# Editing a nanobody against a helix-turn-helix protein

The target is a helix-turn-helix type 11 domain-containing protein from Flavobacteriaceae.

Target sequence: MDIRVINKIHERILKESTGTPKELAYALNVSERTVYNYIKFMRLELKAPIIYNRIKDTYEYETICNINFIHIESF

Starting nanobody, numbered sequentially rather than by an antibody scheme: QVQLVESGGGLVQPGGSLRLSCAASGFTSSDYYMGWYRQAPGKQRELVARFFSESITAYADSVKGRFTISGDNAKNTVYLQMNSLKPEDTAVYYCNALDVSSGYPPNEKDYWGQGTQVTVSS

A model of the two together, with the target as the first chain:
């Protein structure tokens, strides 16, 4: 997992402005499958409370989440 | 195959407490977020609480400080402790499980229990 991509996804989730998985993949210059794999990693390994909002078409944190960048960068 | 079975609803006086339980079965993975929604007559179903982990939970503003969601590490059972109940908490409470195993939103299916009635009589 590229930590720079994780940080970009994290920042967009915080702003509730990722768009659909297809739009996020385009913005990150990756495939949609790569987006799904990063979301799974963030949910399962980083314990991020990520929910997809189908009305707003965005990933969002359902509660306030402050991912510790020091732990992420230690990967 | 997936089953969610709620229990613990009932009639209670204002200020009272109830504890709801939801047992899940038939899941093929452990990657589910479980939670509680409620629907009062004539209103839309609303999120009450969601359990992500022992340290990460979410609550509707209307229940913060009064309701506590909990679960075990296997994520097969969640509980909702409801304290200081008010007449406006009267609703059918639904257990929900959201499959997050794929990371792909169209495959993130919601599963619902049949609901348990909570009535707070004024």

All structures and binding effects here are computed rather than measured, and they may be mistaken.

## Design 1: V100Q and E108D

After V100Q and E108D, predicted affinity is greatly reduced. In the starting design, our first reference, both CDR3 residues engage the target's helical R43: V100 rests against it and E108 forms a salt bridge. Glutamine adds polarity and aspartate shortens the acid's reach, so either could disturb that arrangement. The variant cannot be placed reliably, and the reference stays.

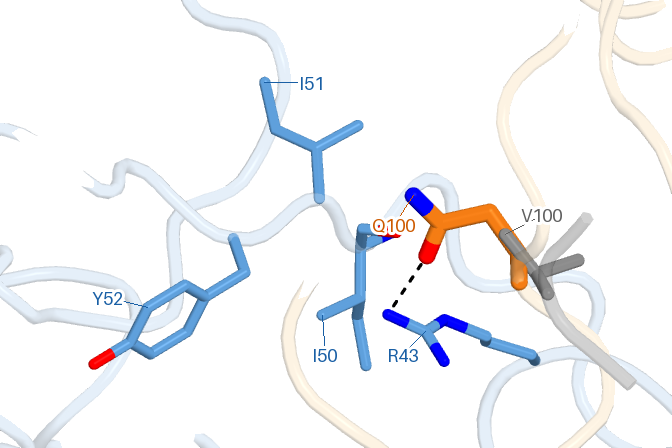
V100Q near target R43, I50, I51 and Y52, with the old side chain gray, the new one orange and target residues blue. Each close-up shows one of several predicted models, with close polar atoms joined by dashes; the text goes by what most predictions agree on, which may be fewer bonds.

## Design 2: Y104D and P106E

With Y104D and P106E in CDR3, predicted binding rises. The binder's Y104 simply lay against the target's helical Y36, whereas D104 keeps that contact and adds a hydrogen bond. Position 106 only grazes target R54 before and after, and binder R50 loses its packing against target E62. The new hydrogen bond is a plausible cause, though the edits are not tested separately. Both carry forward into the new reference.

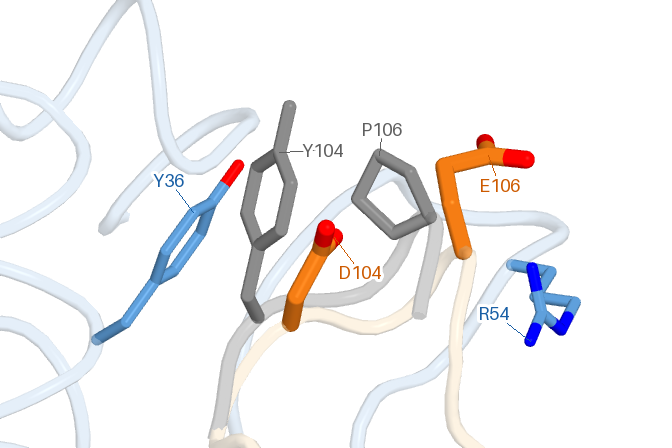
Y104D and P106E with target Y36 and R54.

## Design 3: F52L and P105Q

Once F52L and P105Q are made, the modelled interaction is severely undermined. In the reference, F52 in CDR2 covers target P49, I51 and E62, while P105 in CDR3 nestles among target P21, Y52 and Y59. Leucine offers less flat surface, and glutamine replaces a rigid nonpolar ring with a flexible polar chain. No trustworthy pose emerges to show which matters more, and neither is kept.

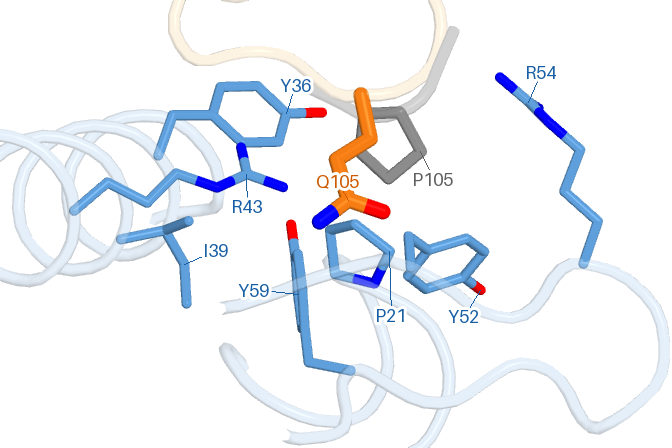
P105Q laid onto the earlier design's pose, near target P21, Y52 and Y59.

## Design 4: S101D and S102G

Carrying S101D and S102G, the predicted complex appears less stable than the reference. These CDR3 serines only brush the target, S101 at K40 and S102 at Y36. D101 finds no lasting partner despite the nearby lysine, and G102 skims Y36 and K40. Elsewhere, binder Y33 loses its hydrogen bond to the target's A48 backbone and binder R50 leaves target I51, perhaps because the loop shifts. Both serines stay.

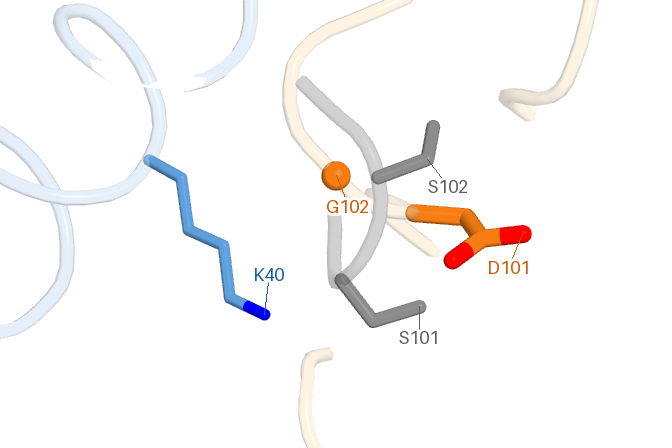
S101D and S102G beside target K40.

## Design 5: V100Q and G103W

Checked in silico, V100Q with G103W looks like a major downgrade. The reference has V100 against target R43 and the backbone of G103 hydrogen-bonded to target Y59, while the variant has no dependable pose. Tryptophan may not fit where glycine brings the backbone so close. However, V100Q also appears in design 1, so it could account for both results. Neither edit is kept.

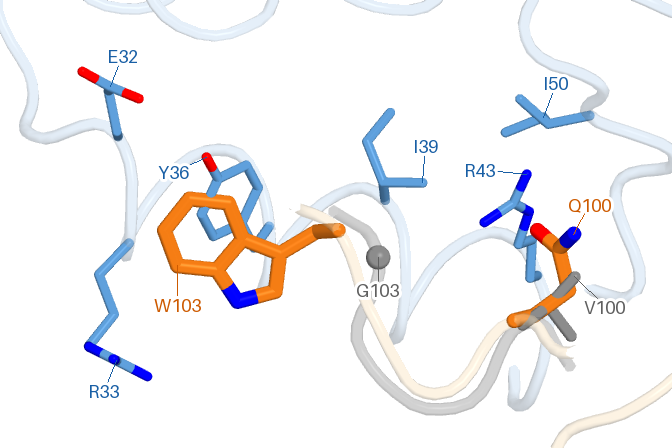
G103W and V100Q laid onto the earlier design's pose, near target Y36, I39 and R43.

## Design 6: D31Y

Predicted affinity after D31Y is greatly improved. In CDR1, aspartate touched only the target's L44, but tyrosine lies against both R43 and L44. An aromatic ring probably suits this helical patch because it can cover the leucine and the long arginine side chain together. Farther away, binder L47 and R50 gain packing against target E62, and the backbone of binder T57 hydrogen-bonds to target T63. This becomes the reference.

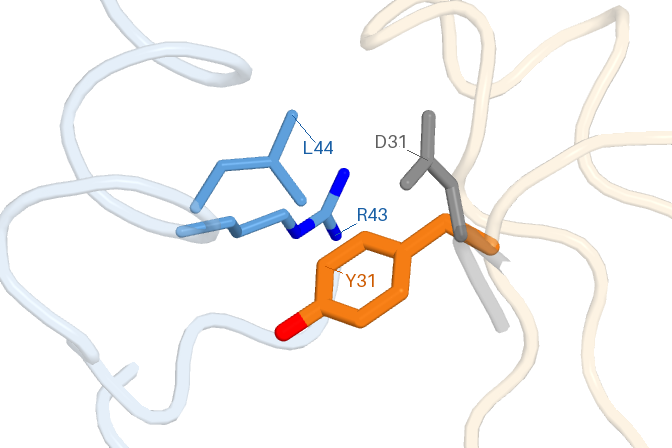
D31Y with target R43 and L44.

## Design 7: F52I and I56E

With F52I and I56E in CDR2, computed binding falls. Binder I52 keeps target P49 but loses the ring's contacts with I51 and E62. Binder E56 gives up isoleucine's packing against target K47 and P49 for a hydrogen bond to T63, while binder T57 loses its own bond to T63. The new polar contact apparently does not repay the lost coverage, and the reference stands.

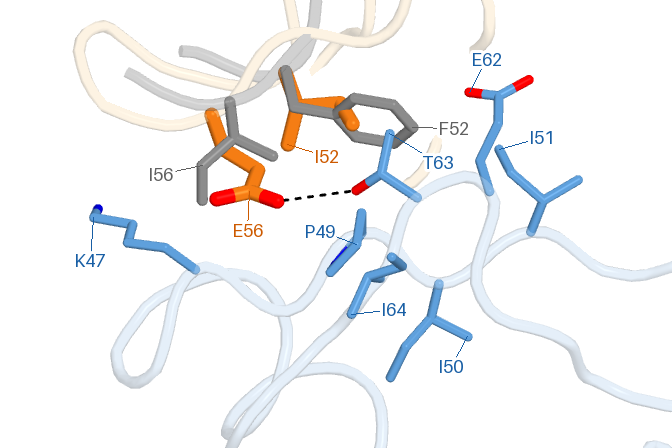
F52I and I56E near target K47, P49, I51, E62 and T63.

## Design 8: I56V and E108R

Once I56V and E108R are made, the predicted interaction is badly weakened. The shorter V56 reaches target P49 but no longer K47. R108 loses the salt bridge to target R43, hydrogen-bonds to the target's Y52 backbone and brings its positive charge close to target R54. Binder S102 gains a backbone bond to R43, but P105 leaves target Y59. Charge reversal is a likely cost, though it is not isolated. Both edits are dropped.

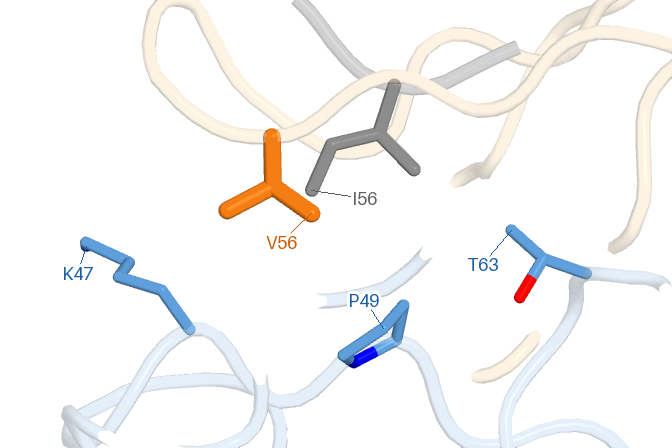
I56V near target K47, P49 and T63.

## Design 9: F52Y and D104Y

Carrying F52Y and D104Y, the modelled complex appears far less stable. The binder's new Y52 hydrogen-bonds to target E62 but loses I51, and Y104 touches target Y36 without aspartate's hydrogen bond. Binder Y31 and Y33 also come away from target R43, and binder R50 from I51. Adding a hydrogen bond may be a poor trade when the surrounding packing loosens. The reference stays.

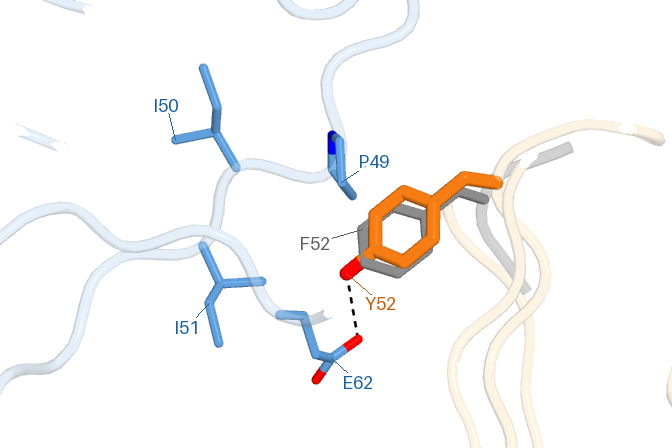
F52Y near target P49, I50, I51 and E62.

## Design 10: S102K

In silico, S102K looks like a downgrade. Lysine, like serine, makes only glancing contact with target Y36 and K40. The losses are distant: framework L47 leaves target E62, and binder T57 and A58 leave T63. A positive charge near K40 could be unfavorable, but the local contacts do not establish that. Serine is retained.

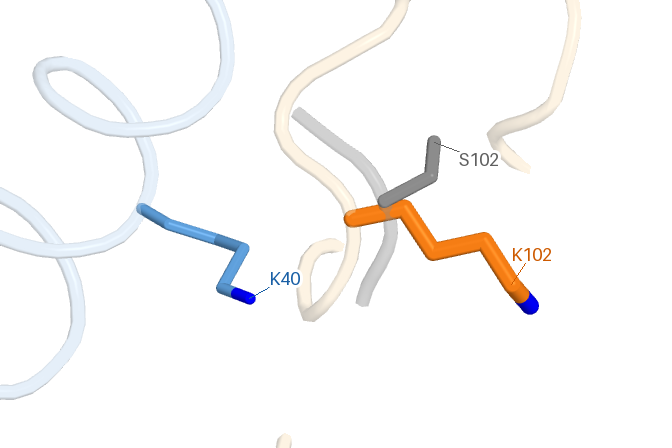
S102K beside target K40.

## Design 11: Y33F and I56E

After Y33F and I56E, expected affinity is reduced. In CDR1, F33 preserves tyrosine's packing against target R43 and I51. Binder E56 again trades target K47 and P49 for a hydrogen bond to T63, and binder L47 loses target E62. The echo of design 7 points toward I56E, although removing the tyrosine hydroxyl may contribute. Neither edit carries forward.

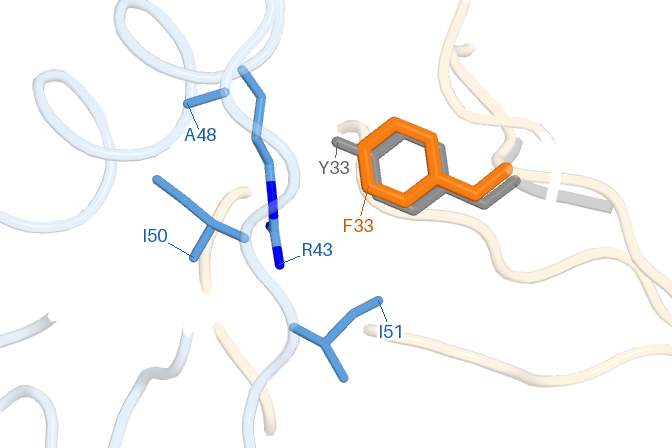
Y33F near target R43, A48, I50 and I51.

## Design 12: T57N

With T57N in place, predicted binding stays about level. This CDR2 residue hydrogen-bonds to target T63 through its backbone, which asparagine supplies just as threonine does. That probably explains the tolerance, even though neighboring A58 loses its contact with T63. The reference keeps threonine.

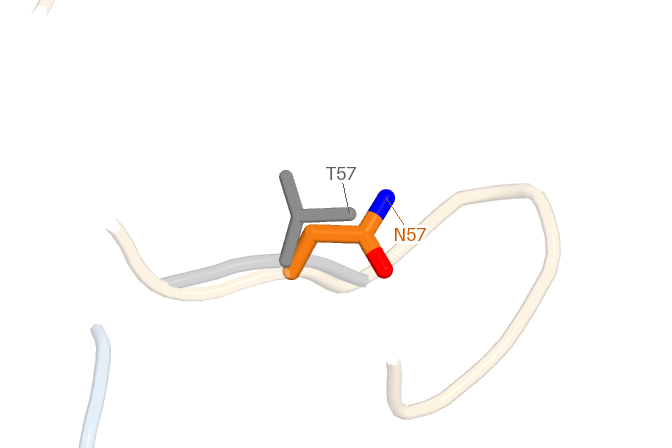
T57N, with no target residue close enough to be drawn.

## Design 13: D104E

Once D104E is made, the computed interaction is weakened. Glutamate still lies against target Y36, but the hydrogen bond disappears. Because the charge is unchanged, this single edit suggests that geometry matters: one extra methylene may put the carboxylate out of position. Aspartate stays.

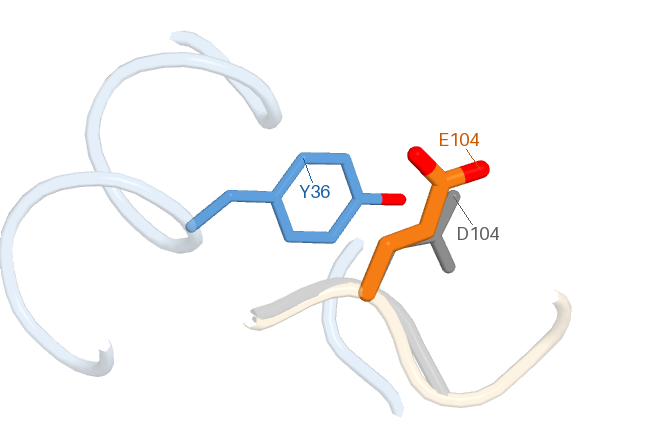
D104E beside target Y36.

## Design 14: D104V and P105Y

Carrying D104V and P105Y, the predicted complex appears much less stable. V104 touches target Y36, but its side chain cannot hydrogen-bond. Y105 keeps target P21 and Y52 and makes a backbone bond to R54, yet loses Y59. Binder G103 also loses its bond to Y59, while binder E106 gains one to Y36. The loop seems to settle less favorably, and both edits are discarded.

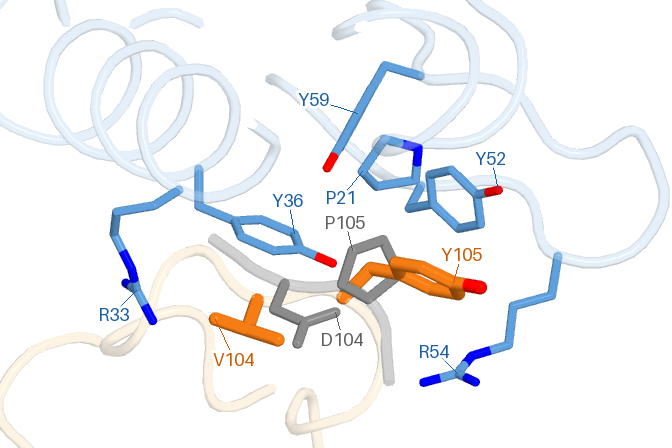
D104V and P105Y near target P21, Y36, Y52, R54 and Y59.

## Design 15: L98I

Checked computationally, L98I looks like a wash. Either side chain at this CDR3 position only grazes target I51. Swapping nonpolar residues of equal size at the margin of the interface probably leaves little to gain or lose. The reference keeps leucine.

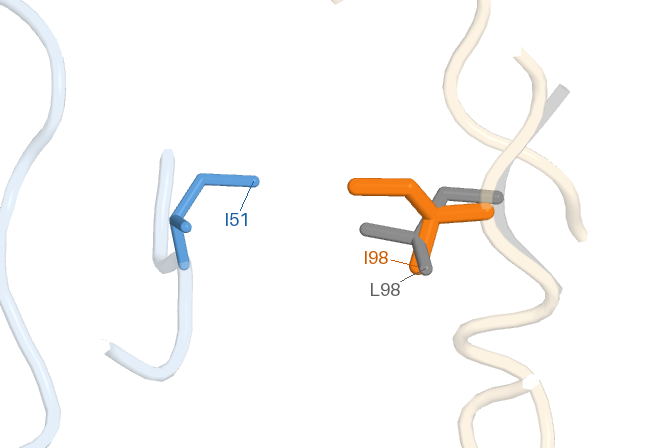
L98I beside target I51.

## Design 16: I56F and S102V

Predicted affinity after I56F and S102V is sharply reduced. F56 keeps target P49 but exchanges K47 for I72, while V102 only brushes target Y36. Binder K64 now meets target C65, but binder L47 and R50 lose their packing against E62, and T57 loses its bond to T63. The larger ring may force a different fit, though valine could share the blame. Neither is kept.

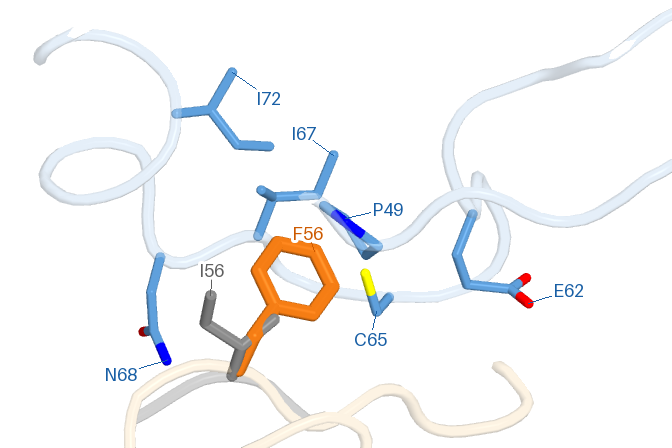
I56F, with the old binder laid onto the new pose, near target P49, E62, C65 and I72.

## Design 17: N107G

With N107G in place, modelled binding falls. Neither residue holds a steady contact with the target, so local contacts cannot explain this. Still, binder L47 and R50 lose their packing against target E62, and T57 loses its bond to T63. Glycine may loosen a CDR3 shape that supports the wider interface. Asparagine stays.

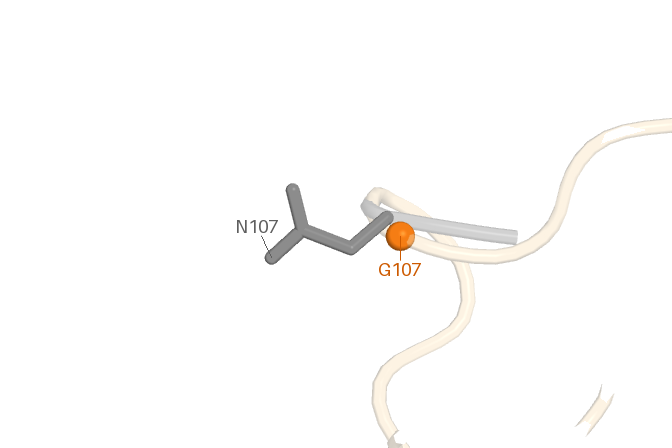
N107G, with no target residue close enough to be drawn.

## Design 18: A58I

Once A58I is made, the predicted interaction is undermined. In CDR2, alanine fits against target E62 and T63, whereas isoleucine touches E62 and I64. Binder L47 and R50 lose their packing against E62, and binder I56 leaves target K47. The extra bulk probably displaces this edge of the interface, and the reference is unchanged.

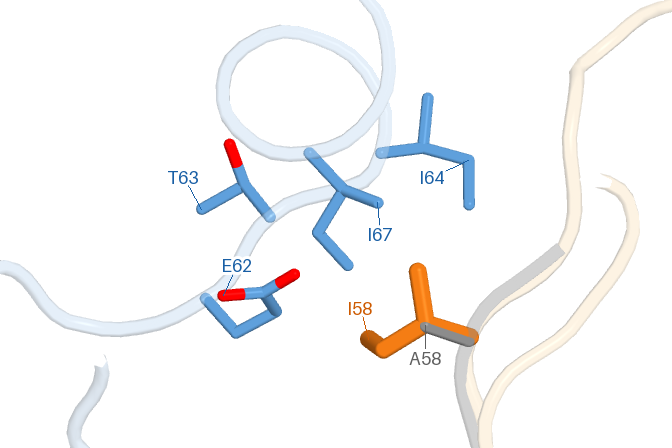
A58I, with the old binder laid onto the new pose, near target E62, T63 and I64.

## Design 19: S102N

Carrying S102N, the computed complex appears less stable than the reference. Asparagine skims target Y36 and K40 just as serine does, so the contacts offer no explanation. Size alone is an incomplete answer, since the design containing glycine here also fares worse. Serine is retained.

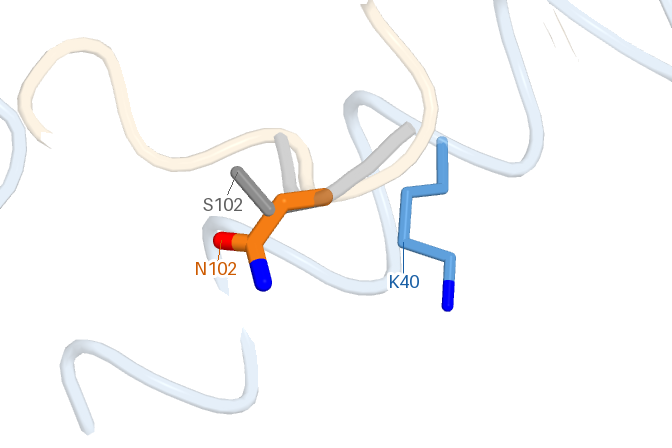
S102N beside target K40.

## What this target wants from a binder

The best design overall is design 6, which carries D31Y, Y104D and P106E and is predicted to bind far better than the start.

Final sequence: QVQLVESGGGLVQPGGSLRLSCAASGFTSSYYYMGWYRQAPGKQRELVARFFSESITAYADSVKGRFTISGDNAKNTVYLQMNSLKPEDTAVYYCNALDVSSGDPENEKDYWGQGTQVTVSS

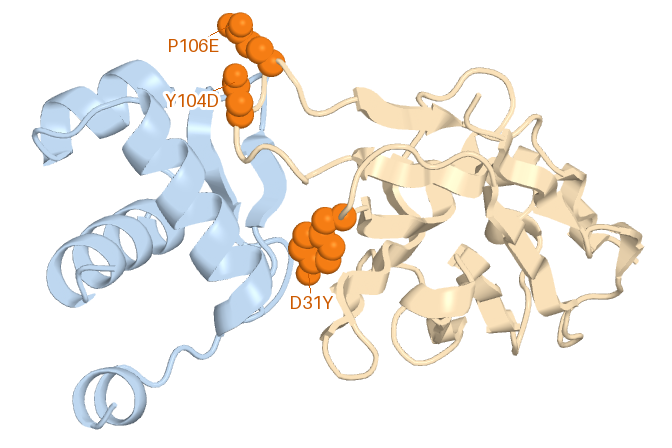
The whole final complex, with the target pale blue, the binder pale orange and side chains that differ from the start as orange spheres.

Around the target's R43 and L44, the predictions favor an aromatic residue at binder position 31, the clearest single gain. Binder Y33 and V100 add packing against R43, and E108 supplies the opposite charge. At target Y36, they favor a short acid at binder position 104 that can hydrogen-bond. Nearby, the favored designs keep G103 for its backbone bond to target Y59 and P105 against target P21, Y52 and Y59.

Along target K47, P49 and I51, the models favor nonpolar coverage from binder F52 and I56. Binder R50 pairs with target E62, supported by L47 and a small A58, while position 57 contributes its backbone and tolerates asparagine. The evidence for keeping 33, 52, 56, 100, 103, 105 and 108 comes from paired edits, so their individual importance is less certain.

The predictions argue against lengthening the acid at binder position 104, adding bulk at 58, trading established packing for a lone hydrogen bond, or placing positive charge near the target's arginines. They also favor keeping binder S102 and N107, where edits lower predicted binding even though these residues make little or no contact with the target.